Interviewer: What is the target, and where does the binder sit?

Designer: It is a bacterial DUF2493 domain-containing protein. The site runs along a strand and the loop that follows, with neighboring strand, loop and helix residues contributing. All structures and binding outcomes here are computed, not measured.

Interviewer: The target sequence is: MRLLVCGGRDFTDTLAVFGALDRAHAKREITLVIHGACPTGADNLAEKWAKSREIPYLGHPAPWKLYDKAAGPMRNRAMLEEWKPEGVVAFPGGSGTADMVRRARDAGVTVWEPCK

The starting design, a 94-residue minibinder, is: SKEEEIRKELKKLLDKAYAEIEKLVKEGKLKVVEKKYKEYKKKLEKMHEKAMKELEELGLKRAYYRLDFIFDYKMIKLHAFYQAKVYEYKKKKQ

Modelled complex:
Amino acid sequence: MRLLVCGGRDFTDTLAVFGALDRAHAKREITLVIHGACPTGADNLAEKWAKSREIPYLGHPAPWKLYDKAAGPMRNRAMLEEWKPEGVVAFPGGSGTADMVRRARDAGVTVWEPCK
Amino acid sequence: SKEEEIRKELKKLLDKAYAEIEKLVKEGKLKVVEKKYKEYKKKLEKMHEKAMKELEELGLKRAYYRLDFIFDYKMIKLHAFYQAKVYEYKKKKQ
């Protein structure tokens, strides 16, 4: 399963992220972790999890210097179109996480919110 | 234009990297492909640095930001491809 992970840049609960990803992986093998390339929060923890489990990972950066506030939504759309995640795990976050969740659901991709 | 020239060079190097990595992984040469991936990474980093300097000297600010992003993104894609091919090979051997 190609899995997209999103959540706030300030969501630093390692046990919550690792626990949720371990449970998801046990249910359906994760073969790629996709995230938004944020150096902190859920993205950073998802990458650390993938490294520790020797699972392929990818951080898709946003073109902030070119498009400023529009860059995040553009990156979120591109992640769905380019990498075609089969599922999304969303941890608590702000408007960027909400945008990702909305886009995933509109595209028919299952979203799991383990902290709701 | 300078940006078009840089993009063509980047594509040529990436096409070579993708082809060689795929071939070496299919042959099971995992230590060799790791070495080759690191070599391609260094070549791409040098090309990226040269491109940024050239665009800065020409004052092409928008092209500078576009190519800076494109180099970073293409490197991330190459790394993901390399990881995926190695993972798939190891999974078949289990």

The first mutant is Y87V, in the binder's third helix, which faces the target. Y87 hydrogen-bonds to target E29 and rests against T31 and P56. What happens?

Designer: Computed binding goes down, so the start remains the incumbent, our best design so far. Valine keeps only P56, and binder Y73 loses its contact with target P61. Valine is probably too short to cover this patch.

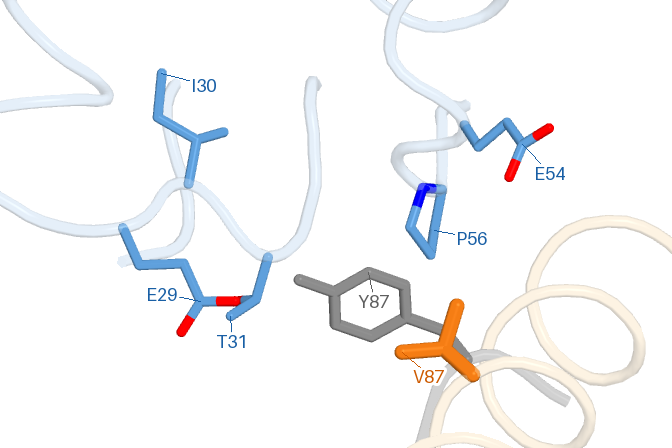
Y87V near target E29, T31 and P56, with the old side chain gray, the new one orange and target residues blue. Only one of the repeated predictions is pictured each time, with dashes for its possible hydrogen bonds; the text follows the consensus of the predictions, so the two can differ.

Interviewer: What about A84I, one helical turn back, where alanine just grazes target P56?

Designer: Predicted binding is much stronger, and this becomes the incumbent. Isoleucine lies against target L32 and P56, plausibly filling a hydrophobic space that alanine leaves open. Binder Y73 also gains hydrogen bonds to target H60 and W83.

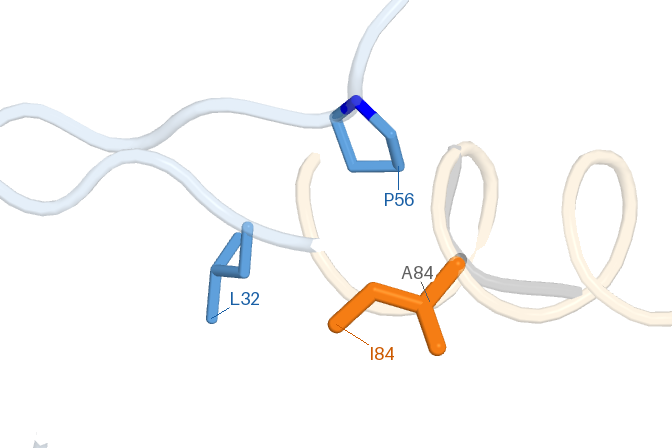
A84I beside target L32 and P56.

Interviewer: Next come H79S and Q83Y. H79 touches target Y57, while Q83 touches P56 and Y57 and hydrogen-bonds to the Y57 backbone.

Designer: The pair is strongly disfavored by the calculation. Serine makes no lasting contact and tyrosine only brushes P56, although binder I76 gains target L58. Losing the hold on Y57 may matter, but this mutant cannot separate the two changes.

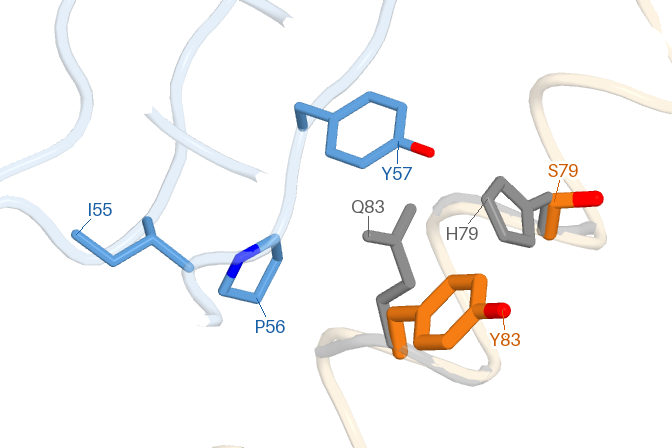
H79S and Q83Y near target I55, P56 and Y57.

Interviewer: And R66K with K90R, toward opposite ends of that helix? R66 leans on target L66, and K90 has no stable partner on the target.

Designer: Computed binding is about the same, and neither is kept. Lysine still meets L66, presumably because its aliphatic stem serves as arginine's does, and R90 stays free of the target.

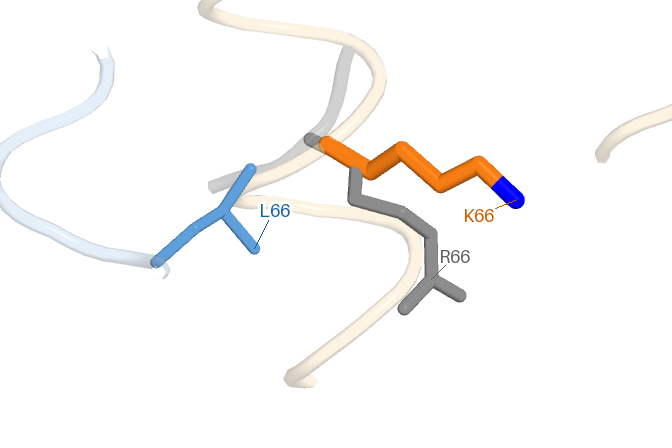
R66K beside target L66.

Interviewer: What does Q83Y do alone, replacing the glutamine that sits on target P56 and Y57?

Designer: It makes a far poorer predicted binder. Tyrosine touches both residues but lacks the backbone hydrogen bond, and binder I76 again gains target L58. So Q83Y needs no help from H79S to do harm, perhaps because its bulky ring fits badly against the strand.

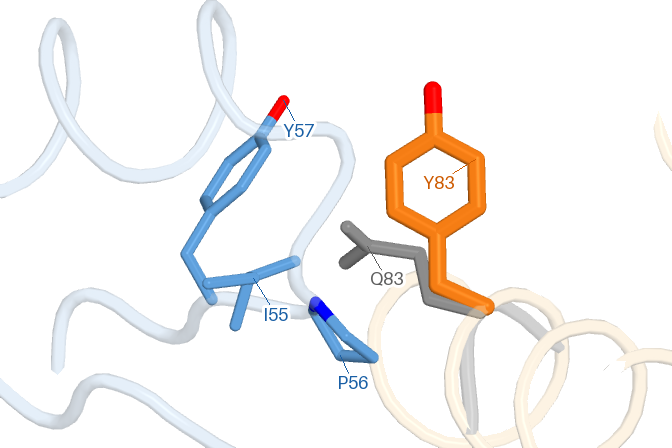
Q83Y near target I55, P56 and Y57.

Interviewer: How about F69Y with I76R? F69 covers the target loop at P61, A62 and P63, and I76 touches P61.

Designer: Together they are predicted to improve binding, and both join A84I in the incumbent. Y69 keeps the loop contacts and adds a hydrogen bond to the P61 backbone, while R76 still touches P61. The new bond could help, but so could the arginine, so neither gets sole credit.

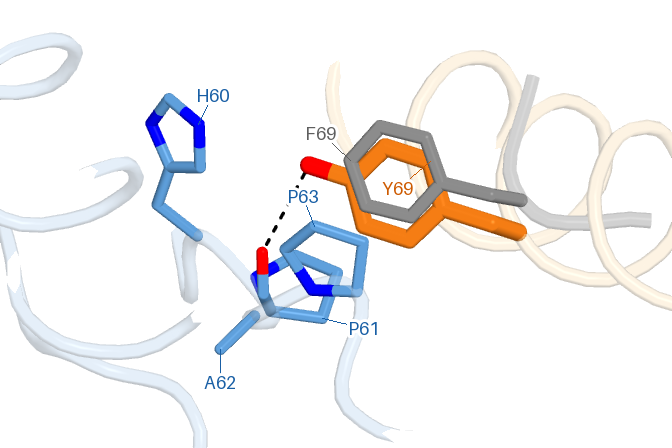
F69Y near target H60, P61, A62 and P63.

Interviewer: Q83N shortens the side chain that contacts target P56 and Y57 and bonds to the backbone. What follows?

Designer: Predicted binding hardly moves, and Q83 stays. Asparagine touches only P56, which suggests that the hydrogen bond is dispensable and that tyrosine's trouble is its size or shape.

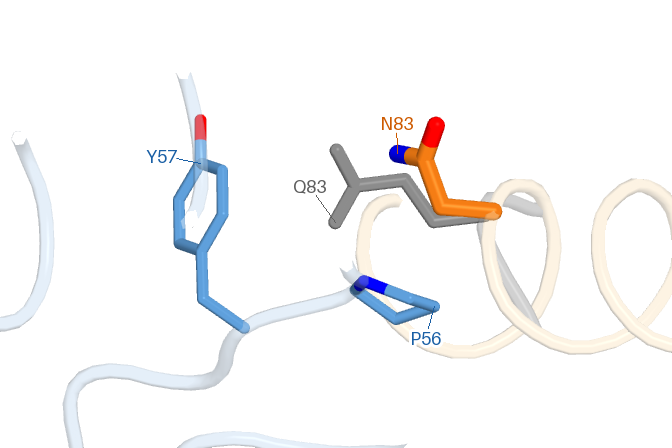
Q83N beside target P56 and Y57.

Interviewer: What of K16E, in the binder's first helix, where lysine has no regular target contact?

Designer: The calculation has no real preference, so the incumbent stands. Glutamate makes no contact either, and the charge reversal is probably too remote to matter.

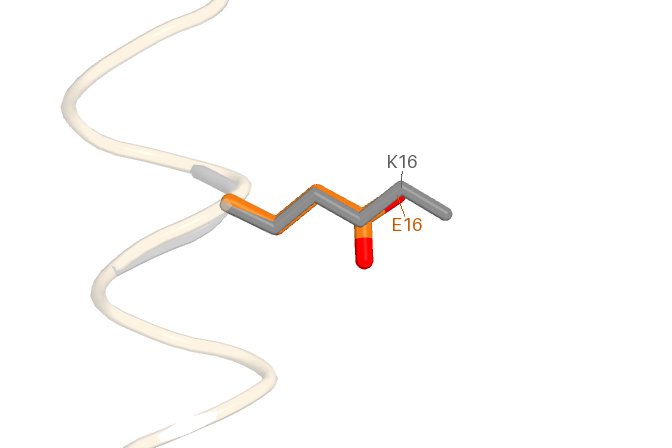
K16E, with no target residue near enough to draw.

Interviewer: Now R66K is paired with I70D. R66 touches target L66, while I70, on the same helix, does not engage the target.

Designer: Computed binding stays level, and neither is carried forward. K66 retains L66 and D70 finds no partner. Binder R62 loses a hydrogen bond to the L66 backbone, which apparently contributes little.

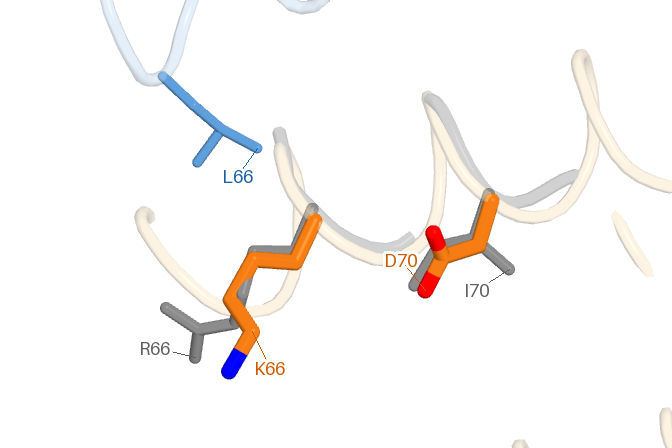
R66K and I70D near target L66.

Interviewer: Then Y73I with R76E? Y73 lies against target H60, P61 and E82 and hydrogen-bonds to H60, E82 and W83. R76 touches P61.

Designer: Predicted binding is weaker. Isoleucine still meets H60 and P61 but makes none of those bonds, glutamate only skims L58, G59 and P61, and binder R62 stops packing against target L66. The lost polar network is a likely cause, though the new negative charge may share the blame.

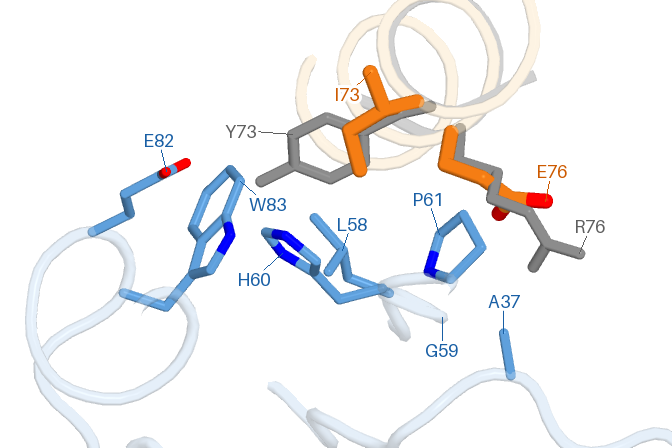
Y73I and R76E among target L58, G59, H60, P61, E82 and W83.

Interviewer: R62I replaces an arginine that touches target L66 and bonds to its backbone. How does it fare?

Designer: It is about as good a predicted binder, and R62 remains. Isoleucine scarcely reaches L66, so this edge of the interface seems to bear little load.

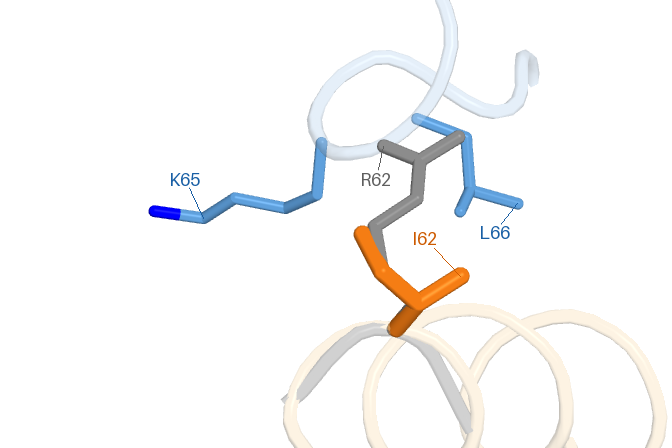
R62I near target K65 and L66.

Interviewer: What about Y64M with I84M? Y64 has no persistent target contact, and I84 sits against target L32 and P56.

Designer: There is no appreciable shift in computed binding, and the incumbent holds. M64 stays out of contact, while M84 meets both L32 and P56. That patch appears to accept another sizable hydrophobic side chain.

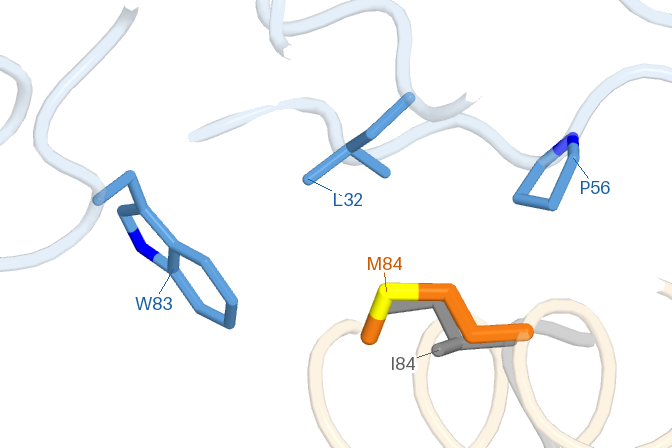
I84M near target L32, P56 and W83.

Interviewer: Suppose A80L accompanies Q83Y. A80 touches target L58, and Q83 has its contacts with P56 and Y57.

Designer: That is predicted to impair binding. Leucine reaches target L32, L58 and W83, tyrosine lies on E54, I55 and P56, and binder R76 bonds to the target G59 backbone. However, binder I84 loses target L32, and binder Y87 loses target T31. The added bulk may displace existing packing, though leucine's own effect is unresolved.

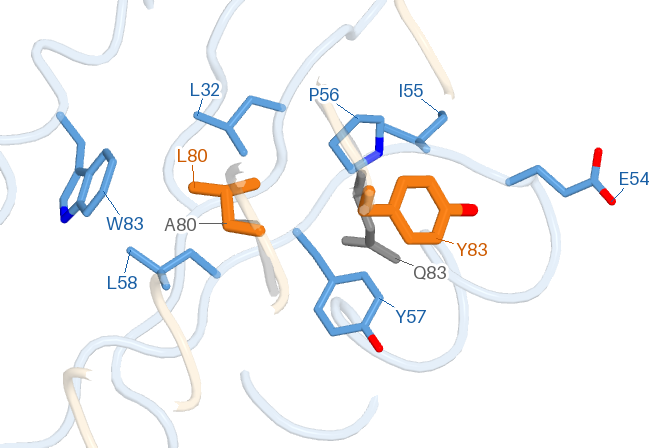
A80L and Q83Y among target L32, E54, I55, P56, Y57, L58 and W83.

Interviewer: Y87F removes the hydroxyl from the tyrosine that bonds to target E29 and covers T31 and P56. What is the result?

Designer: Predicted binding is essentially unchanged, and Y87 stays. Phenylalanine gives up the bond but keeps T31 and P56. Set beside the valine mutant, this suggests that the ring matters more than the hydroxyl.

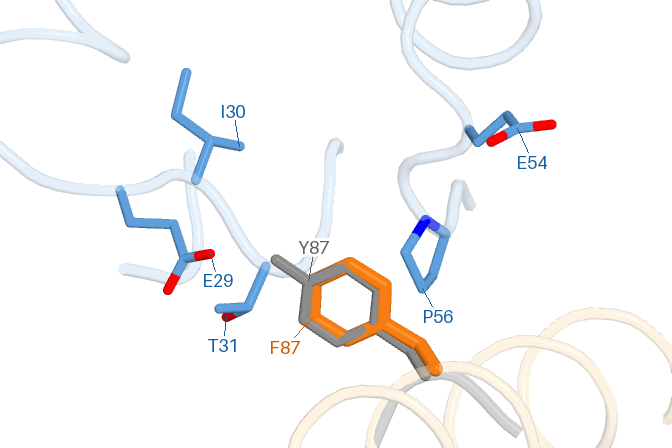
Y87F near target E29, T31 and P56.

Interviewer: And Y69F with Q83I? Y69 covers target P61 through P63, Q83 touches P56 and Y57, and each bonds to the target backbone.

Designer: The pair is neither favored nor disfavored by the calculation, and is not kept. Both bonds disappear, but the packing persists and binder D72 gains target P61. This casts doubt on the Y69 hydroxyl as the source of the earlier gain, although Q83I could be masking a loss.

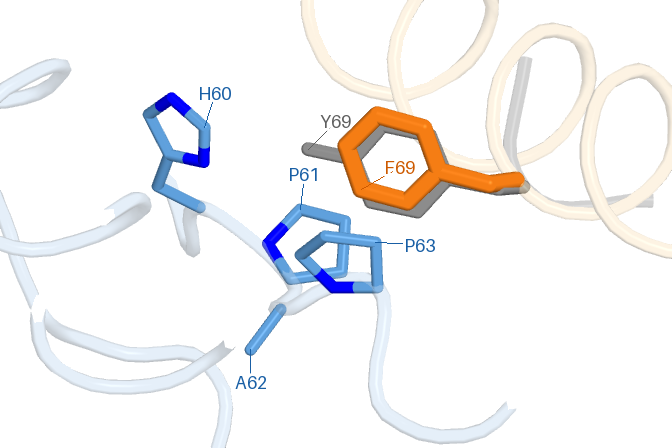
Y69F near target H60, P61, A62 and P63.

Interviewer: L60E, in a binder loop, comes with I70E in the third helix. Neither original residue holds onto the target. What happens?

Designer: Computed binding is much as before, leaving the incumbent in place. Neither glutamate engages the target, which probably explains the tolerance.

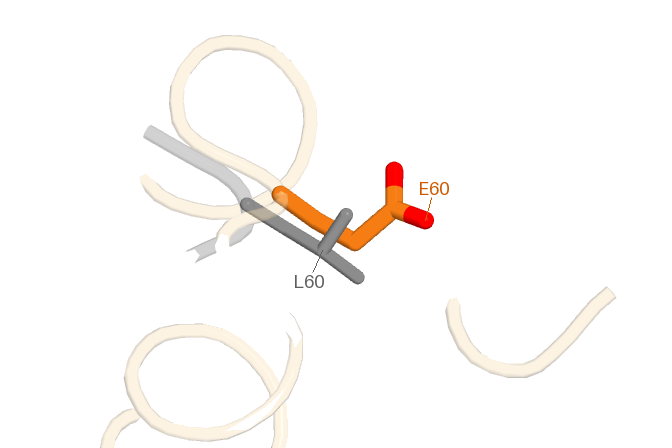
L60E, with no target residue close enough to show.

Interviewer: How about K77R with K91R? K77 forms a salt bridge with target E82 and touches W83, while K91 pairs with target E29.

Designer: The mutant is a comparable predicted binder and is not adopted. R91 keeps its salt bridge, R77 keeps only W83, and binder R76 gains a bond to the target G59 backbone. The E82 bridge may be dispensable, or its loss may be offset.

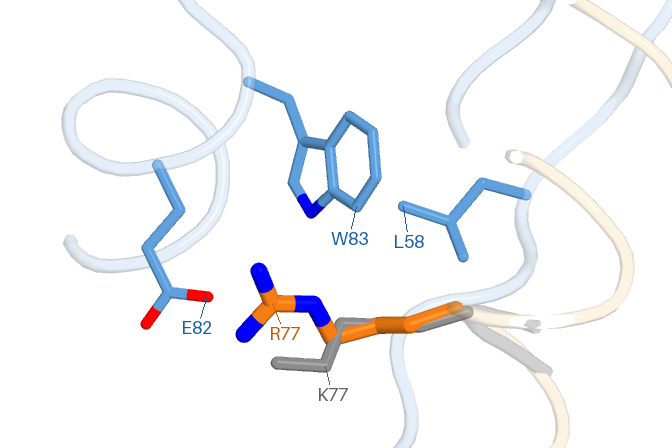
K77R near target L58, E82 and W83.

Interviewer: Which design ranks best overall?

Designer: The one carrying A84I, F69Y and I76R. It is a far better predicted binder than the start, and its interface is modelled with confidence. Its sequence is: SKEEEIRKELKKLLDKAYAEIEKLVKEGKLKVVEKKYKEYKKKLEKMHEKAMKELEELGLKRAYYRLDYIFDYKMRKLHAFYQIKVYEYKKKKQ

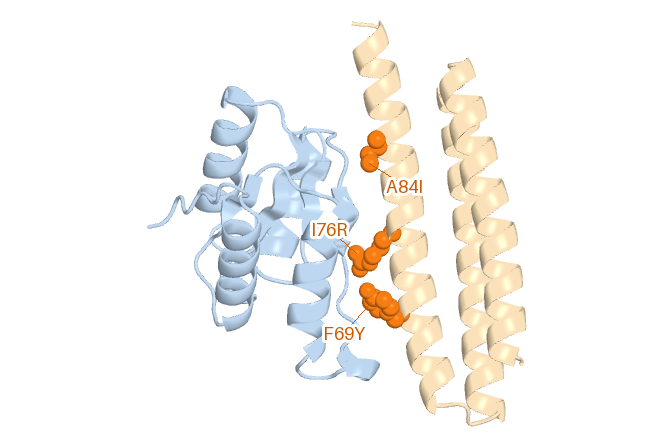
The final complex, with the target pale blue, the binder pale orange, and the side chains from A84I, F69Y and I76R as orange spheres.

Interviewer: So what does this target want from a binder?

Designer: The predictions favor one long helix laid along the target from P56 to L66. The clearest gain comes from a sizable hydrophobic residue at binder position 84, isoleucine or apparently methionine, against target L32 and P56. An aromatic ring suits position 87, over target T31 and P56. Around target P61, the favored combination is an aromatic at 69, arginine at 76 and tyrosine at 73, which bonds to target H60, E82 and W83, though their separate contributions are unresolved. Binder Y65, K77, H79, A80 and K91 add further contacts, while 62 and 66 tolerate the replacements tried.

The predictions argue against valine at 87, against Y73I combined with R76E, and above all against tyrosine at 83, where glutamine, asparagine and seemingly isoleucine fit. Several hydrogen bonds can go at little computed cost, so well-fitted packing appears to be the first priority.